User: A lysine sits on a strand of my target, within reach of a nanobody's CDR3. The target is UPF0235 protein HZA04_10305 from a Nitrospinota bacterium, possibly just one domain of it.

Target: MKNWIKPVAGGAVLTCRVVPSASRSEIAGFTEEAVRIRIAAPPVDGKANAELERFLAKFLKVPKSAVAVVKGESGKLKKVMVAGIGPEELAKRLEEAK

Starting nanobody: QVQLQESGGGLVQAGGSLRLSCAASGSISSFNGMGWYRQAPGKQRELVAHSNSDGKAHYADSVKGRFTISRDNAKNTVYLQMNSLKPEDTAVYYCNALYIPDDDSVYEYWGQGTQVTVSS

In silico complex, binder last:
């Protein structure tokens, strides 16, 4: 089990390291501790968090309501809940980005 | 150690309203998120509503505009106001809380569930 995914009964909690103010939102890599994600939004007024939720929902093909930032709202290291998809399938989809 | 207790379920006619309550044995301001899930017979448990620690709410598409999640930190209680109920809302509703300390652990707490039945 990768350290950046923790299972919960309804899905998983991801650890994401966010780089805001990027030209496009994209998966930028993986470490043992985090999924690195570039976010096309500034890190102000919740804009980066909202874009992270939208991007992940689109990328993972789950409803936007299924993706919520739950910790690290003001920091670069964020915990993101993803409901409705198990941790093994979630990791597979994310790692298919490369 | 943390206990969640749901109440407010019952039988209601279609178009009616119910308010579910989830009382926590500890301070709800400590949780990184609280929410409501539901499970109908033969179906997977699904997210209905989630409120993160900064008060932002997320709703399943099937309940948007009809359901509202709210918190009362003084009473350590989370509510789900359910309006315009449909037979398809019939399920056991579960309260859920997430606690994510700084050591990367994830703790998840569940209530026992409360039955909501919506008759046509």
């Amino acid at each position: 089990m990768k350290n950046w995914i923790k299972p919960v009964a309804g899905g998983a909690v991801l650890t994401c390291r966010v780089v805001p103010s990027a030209s496009r939102s994209e998966i930028a890599g993986f470490t043992e501790e985090a999924v690195r994600i570039r976010i096309a939004a500034p890190p102000v007024d919740g804009k980066a968090n909202a874009e992270l939720e939208r991007f992940l929902a689109k990328f993972l093909k789950v409803p936007k309501s299924a993706v919520a930032v739950v910790k690290g709202e003001s920091g670069k290291l964020k915990k993101v809940m993803v409901a409705g998809i198990g941790p093994e399938e979630l990791a597979k989809r994310l790692e298919e980005a490369k | 150690q943390v206990q969640l207790q749901e109440s407010g379920g019952g039988l209601v006619q279609a178009g009616g309203s119910l308010r579910l309550s989830c009382a926590a044995s500890g301070s709800i301001s400590s949780f990184n998120g609280m929410g409501w899930y539901r499970q109908a017979p033969g179906k997977q448990r699904e997210l209905v509503a989630h409120s993160n620690s900064d008060g932002k709410a997320h709703y399943a598409d099937s309940v948007k505009g009809r359901f509202t999640i709210s918190r009362d930190n003084a009473k350590n209680t989370v509510y789900l106001q359910m309006n315009s109920l449909k037979p398809e809302d019939t399920a056991v509703y579960y309260c859920n809380a997430l606690y994510i300390p700084d050591d990367d652990s994830v703790y998840e707490y569940w209530g026992q569930g409360t039955q909501v039945t919506v008759s046509s």

Advisor: That lysine is target K71, numbering each chain sequentially rather than by an antibody scheme. The structures and binding changes here are all computed, not measured. Each mutant alters the nanobody and is compared with the reference, the best design so far.

User: What does Y59H+I100L+P101L do?

Advisor: The backbone of Y59 hydrogen-bonds to target S65, and those of I100 and P101 to target K71. I100 also packs against target K71 and K79. The mutant is predicted to be strongly deleterious. No reliable pose emerges, and no single mutation can be blamed.

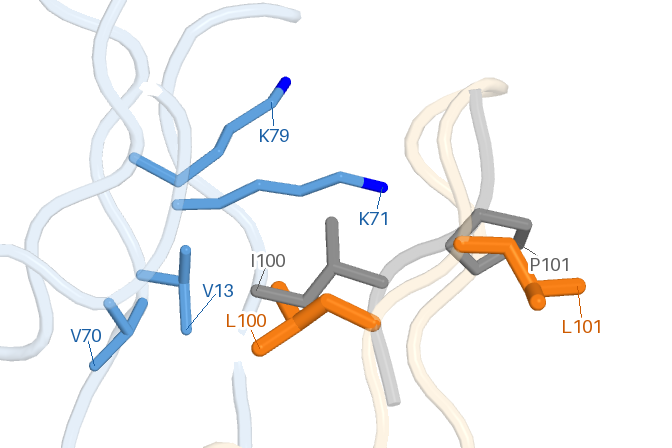
I100L and P101L near target V70, K71 and K79, with old side chains gray, new ones orange and target residues blue. The close-ups each come from a single predicted structure, whose polar contacts are dashed; some don't hold up in repeat predictions, and the text doesn't count them.

User: And L98V+I100L+V106I?

Advisor: Flanking I100 in CDR3, L98 touches target M81, and V106 target K6 and V13. This too is predicted to be strongly deleterious, without a dependable pose. All three stay hydrophobic, so shape may matter. I100L is common to both mutants, making it a suspect.

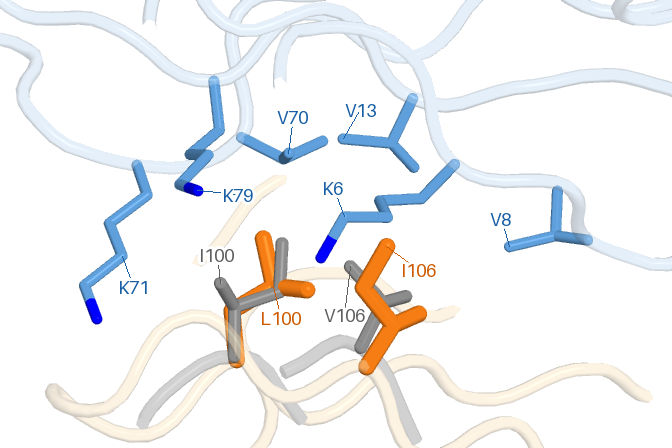
I100L and V106I near target K6, V13, K71 and K79.

User: What about E108Y?

Advisor: E108 lies against target V8 and A9, hydrogen-bonding to the latter's backbone. Tyrosine is predicted to be highly deleterious. The pose becomes uncertain, perhaps because the ring fits poorly against this loop.

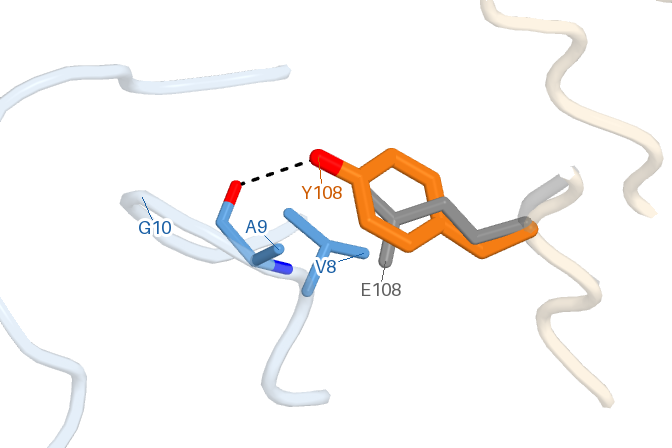
E108Y beside target V8, A9 and G10.

User: How does P101A+D104G+E108D fare?

Advisor: P101 and E108 make the contacts just described, and D104 forms a salt bridge with target K79. The combination is predicted to be neutral. The bridge goes, but A101 and D108 keep their hydrogen bonds, and L98 gains target V13 and V70. Gains and losses may cancel.

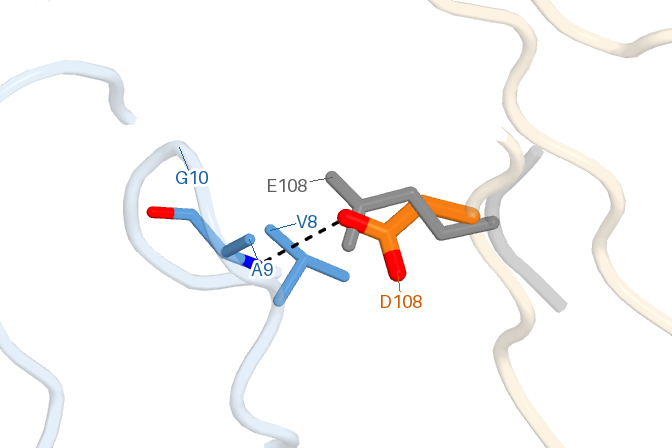
E108D beside target V8, A9 and G10.

User: And D104G alone?

Advisor: This removes the same bridge to target K79. It is predicted to be beneficial and becomes the reference. G104 only grazes the target, while H50 gains contact with target V70. The contacts don't really explain the gain, though glycine may let CDR3 settle more comfortably.

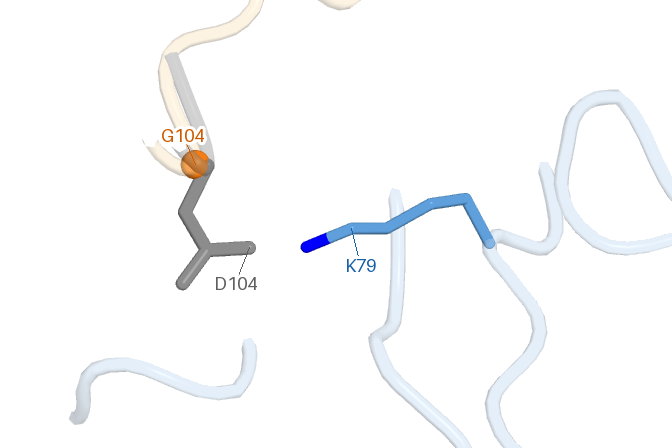
D104G near target K79.

User: What happens with H50Y+N52T+D102E?

Advisor: In CDR2, H50 touches target V70 and M81, and N52 hydrogen-bonds to the backbone of target V69. In CDR3, D102 pairs with target K71. The prediction is beneficial, so all three carry forward. Y50 retains M81, T52 packs against V70, E102 keeps the salt bridge, and binder N32 gains a hydrogen bond to V70's backbone. Their separate contributions are unclear.

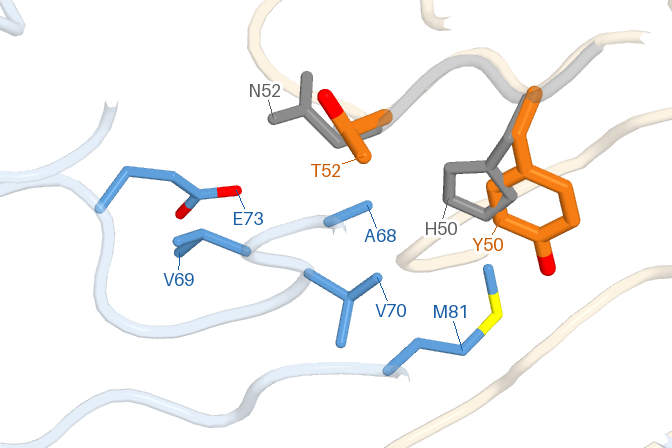
N52T and H50Y near target V69, V70 and M81.

User: What of G33V+D54A?

Advisor: G33 in CDR1 has no stable contact, while D54 sits against the like-charged target E73. This pair is predicted to be beneficial and joins the reference. The pose shifts: V33 meets target V70, A54 has no steady partner, and framework Y37 reaches target A9 and G10, though some other packing is lost. Added hydrophobic contact and relief of repulsion are both plausible causes.

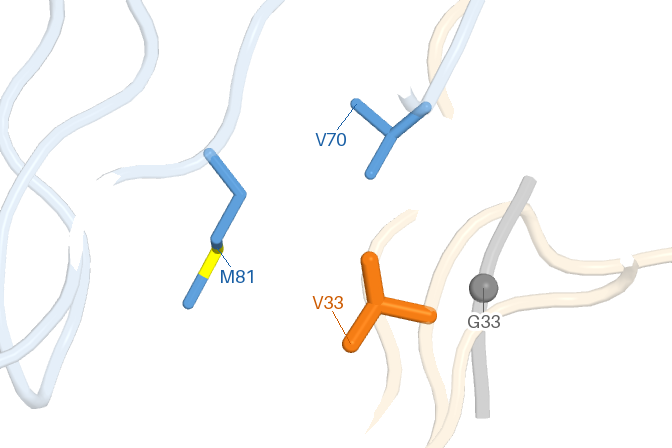
G33V near target V70 and M81.

User: How about T52S+I100E+E102D?

Advisor: T52 now just brushes target A68 and V70, I100 rests on target K71 and K79, and E102 bridges to K71. The outcome is predicted to be strongly deleterious. D102 keeps the bridge and E100 the backbone bond, but position 100 stops packing against K71. The lysines' carbon chains may favor a hydrophobic neighbor over another acid.

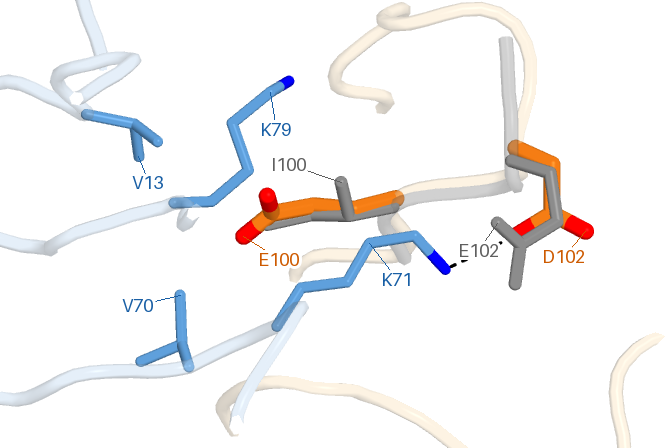
I100E and E102D near target K71 and K79.

User: And K56Q+I100S?

Advisor: Besides I100, this changes K56, which forms a salt bridge with target E53 and hydrogen-bonds to the backbones of target K64 and V67. A strongly deleterious effect is predicted. Q56 keeps only a hydrogen bond to E53, and S100 only its backbone bond to target K71. Lost charge pairing, lost packing or both could be responsible.

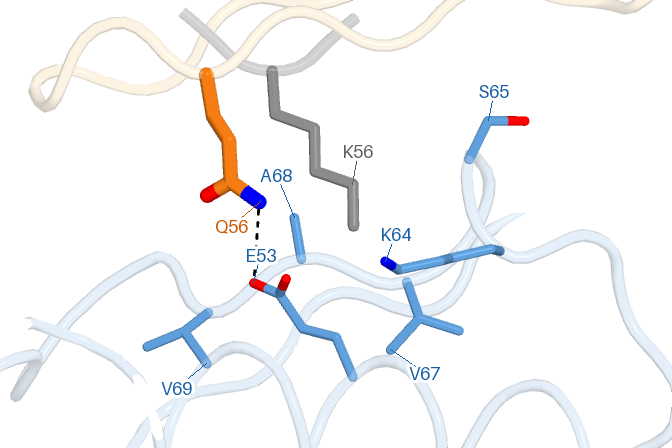
K56Q near target E53, K64 and V67.

User: What does E102D do by itself?

Advisor: It shortens the acid paired with target K71 and is predicted to be neutral. The bridge survives, so either length seems to serve. That points to T52S or I100E for the earlier loss.

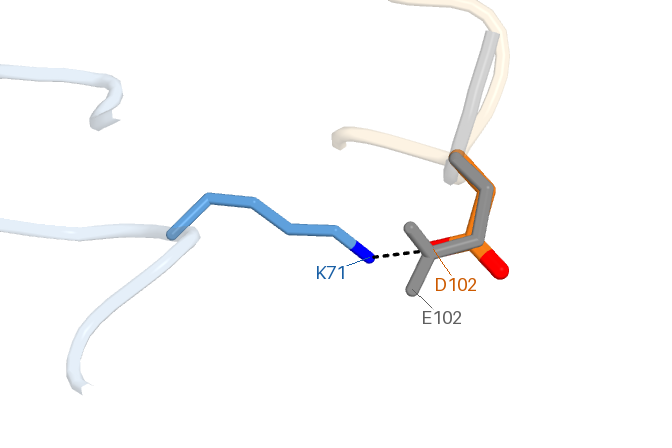
E102D beside target K71.

User: And N32V?

Advisor: N32 hydrogen-bonds to the backbone of target V70. Valine is predicted to be neutral here. V32 and T52 both pack against V70, which may compensate for the missing bond.

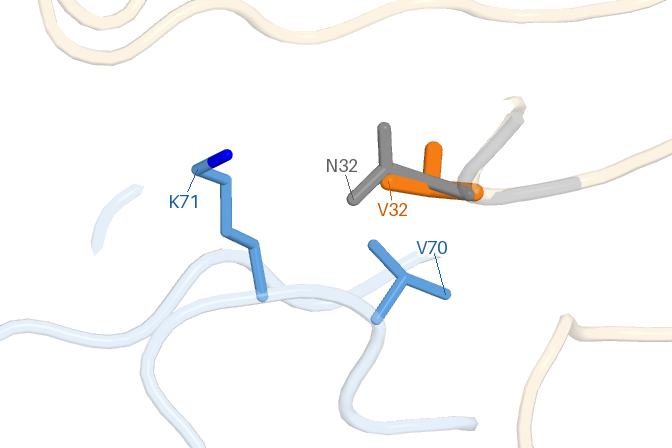
N32V near target V70 and K71.

User: What about H58I?

Advisor: H58 hydrogen-bonds to target S65 and packs against it and target A66, in a helix. The mutation is predicted to be deleterious. I58 touches only S65, and Y50 loses its bonds to the backbone of both residues. This spot seems to reward histidine's combination of a flat ring and hydrogen bonding.

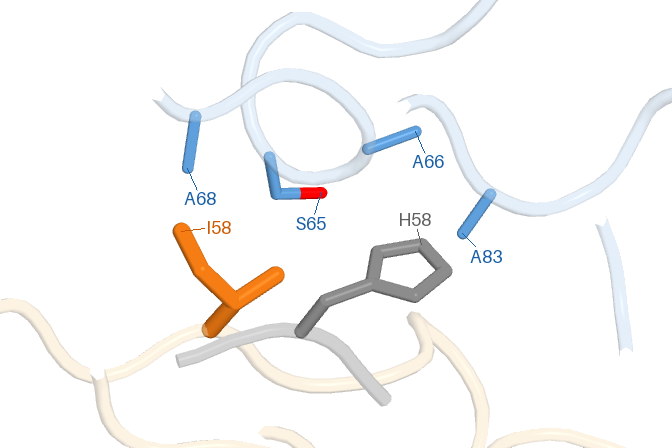
H58I near target S65 and A66.

User: How does Y50R+P101K compare?

Advisor: Y50 has those bonds to target S65 and A66 and touches target M81, while P101 now only skims target K71. Together the mutations are predicted to be neutral. R50 keeps A66 and M81, and K101 stays peripheral, so much of the arrangement appears preserved.

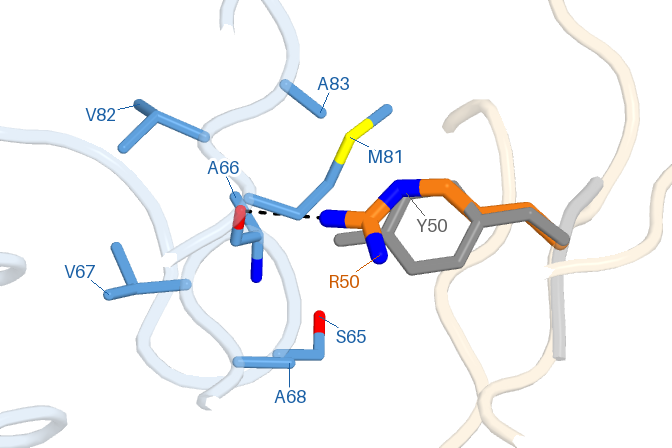
Y50R near target S65, A66 and M81.

User: And P101S?

Advisor: P101 has just that glancing contact with target K71. The predicted effect is neutral. Serine makes equally little contact, suggesting the proline ring is dispensable.

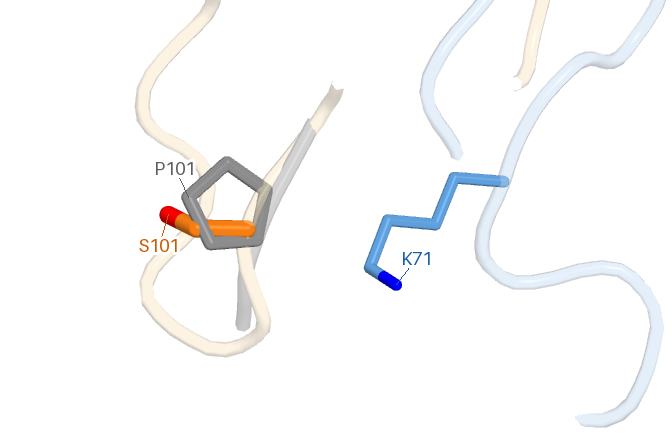
P101S near target K71.

User: What does N32F do?

Advisor: It replaces the asparagine bonded to target V70's backbone, and is predicted to be deleterious. F32 packs against target V70 and K71, but G104 loses a backbone bond to target K79. Since valine is tolerated, the larger ring may be disturbing CDR3.

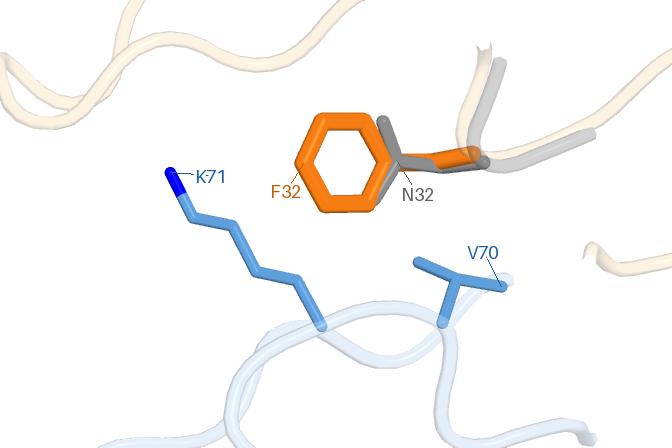
N32F near target V70 and K71.

User: What about T52S+L98D+G104Y?

Advisor: T52 is at the margin of the interface, L98 packs against target V8 and M81, and G104's backbone bonds to target K79. This mutant is predicted to be severely deleterious. D98 hardly reaches either partner, and Y104 lies against target N3 and E33 instead. Putting charge in a hydrophobic patch is a likely cost, though the other mutations may contribute.

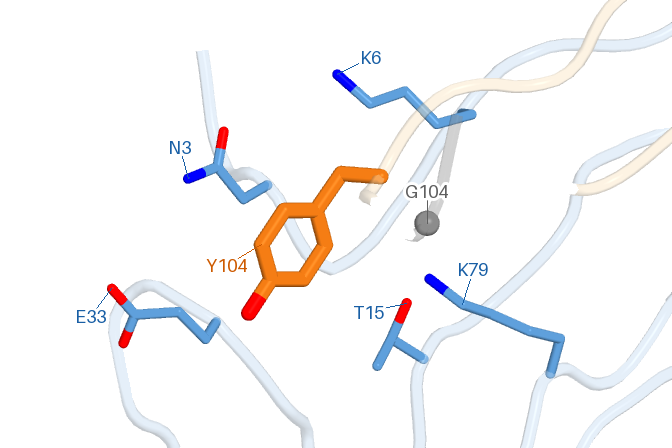
G104Y near target N3, E33 and K79.

User: And Y50H?

Advisor: Y50 touches target M81 and bonds to the backbones of target S65 and A66. Restoring histidine is predicted to be beneficial, giving a new reference. H50 keeps only M81, so the contacts don't explain the gain. The earlier triple mutant may have improved despite H50Y, although the pose has since moved.

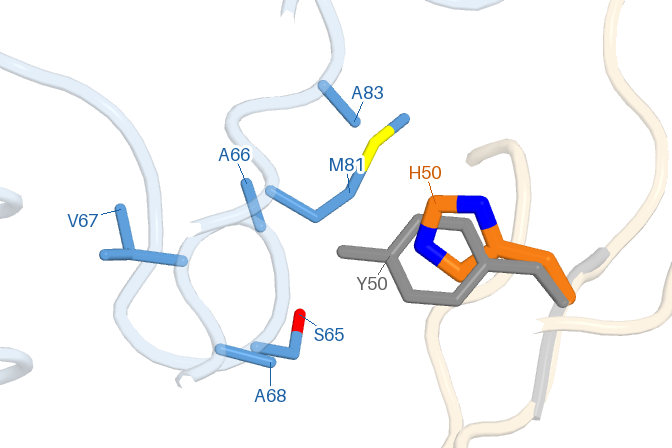
Y50H near target S65, A66 and M81.

User: How does H58R+E102N fare?

Advisor: H58 contacts target S65 and A66, and E102 bridges to target K71. The pair is predicted to be strongly deleterious. R58 gains a salt bridge to target E53, but N102 only hydrogen-bonds to K71, and the pose shifts, taking Y37 off target A9 and G10. The new bridge apparently cannot offset those losses.

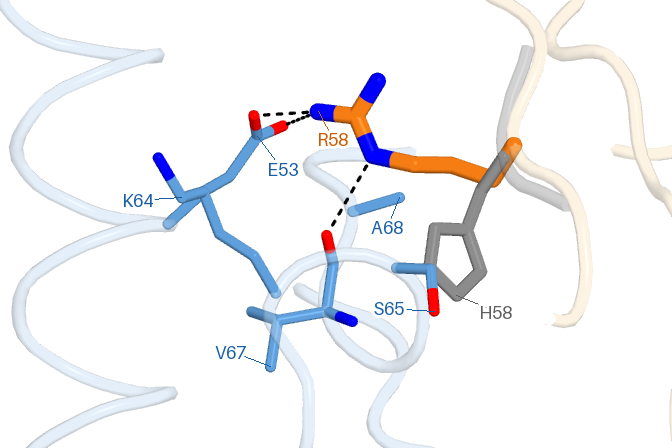
H58R near target E53 and S65, with the old binder laid onto the new pose.

User: Which design comes out best?

Advisor: The one carrying G33V+N52T+D54A+D102E+D104G. It has a confidently modelled interface and is predicted to bind far better than the start.

Sequence: QVQLQESGGGLVQAGGSLRLSCAASGSISSFNVMGWYRQAPGKQRELVAHSTSAGKAHYADSVKGRFTISRDNAKNTVYLQMNSLKPEDTAVYYCNALYIPEDGSVYEYWGQGTQVTVSS

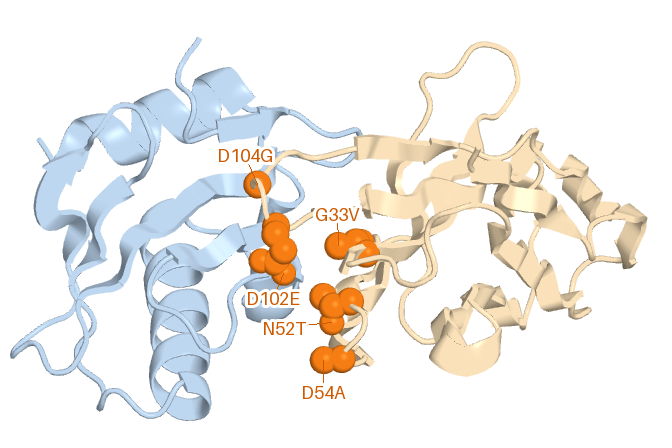
The final complex, with the target pale blue, the binder pale orange and side chains that differ from the start as orange spheres.

User: What does this target want from a binder?

Advisor: The predictions favor isoleucine at binder position 100, against target K71 and K79, with either acid at 102 and glycine at 104. Every mutant replacing I100 fares much worse, although none changes it alone. At the target's helices, the preference is for K56 pairing with E53, and H58 against S65 and A66.

Compact side chains at binder positions 32 and 33 suit target V70, and histidine at 50 suits target M81. Binder Y37, L98, V106, E108 and W110 cover the patch running from target K6 to V13. Position 101 is permissive.

The predictions disfavor aromatic rings at 32 and 108 and isoleucine at 58. Less certainly, since these change only in combinations, they argue against charge at 98 or 100, losing the charge at 56 or 102, and an acid at 54 beside target E73.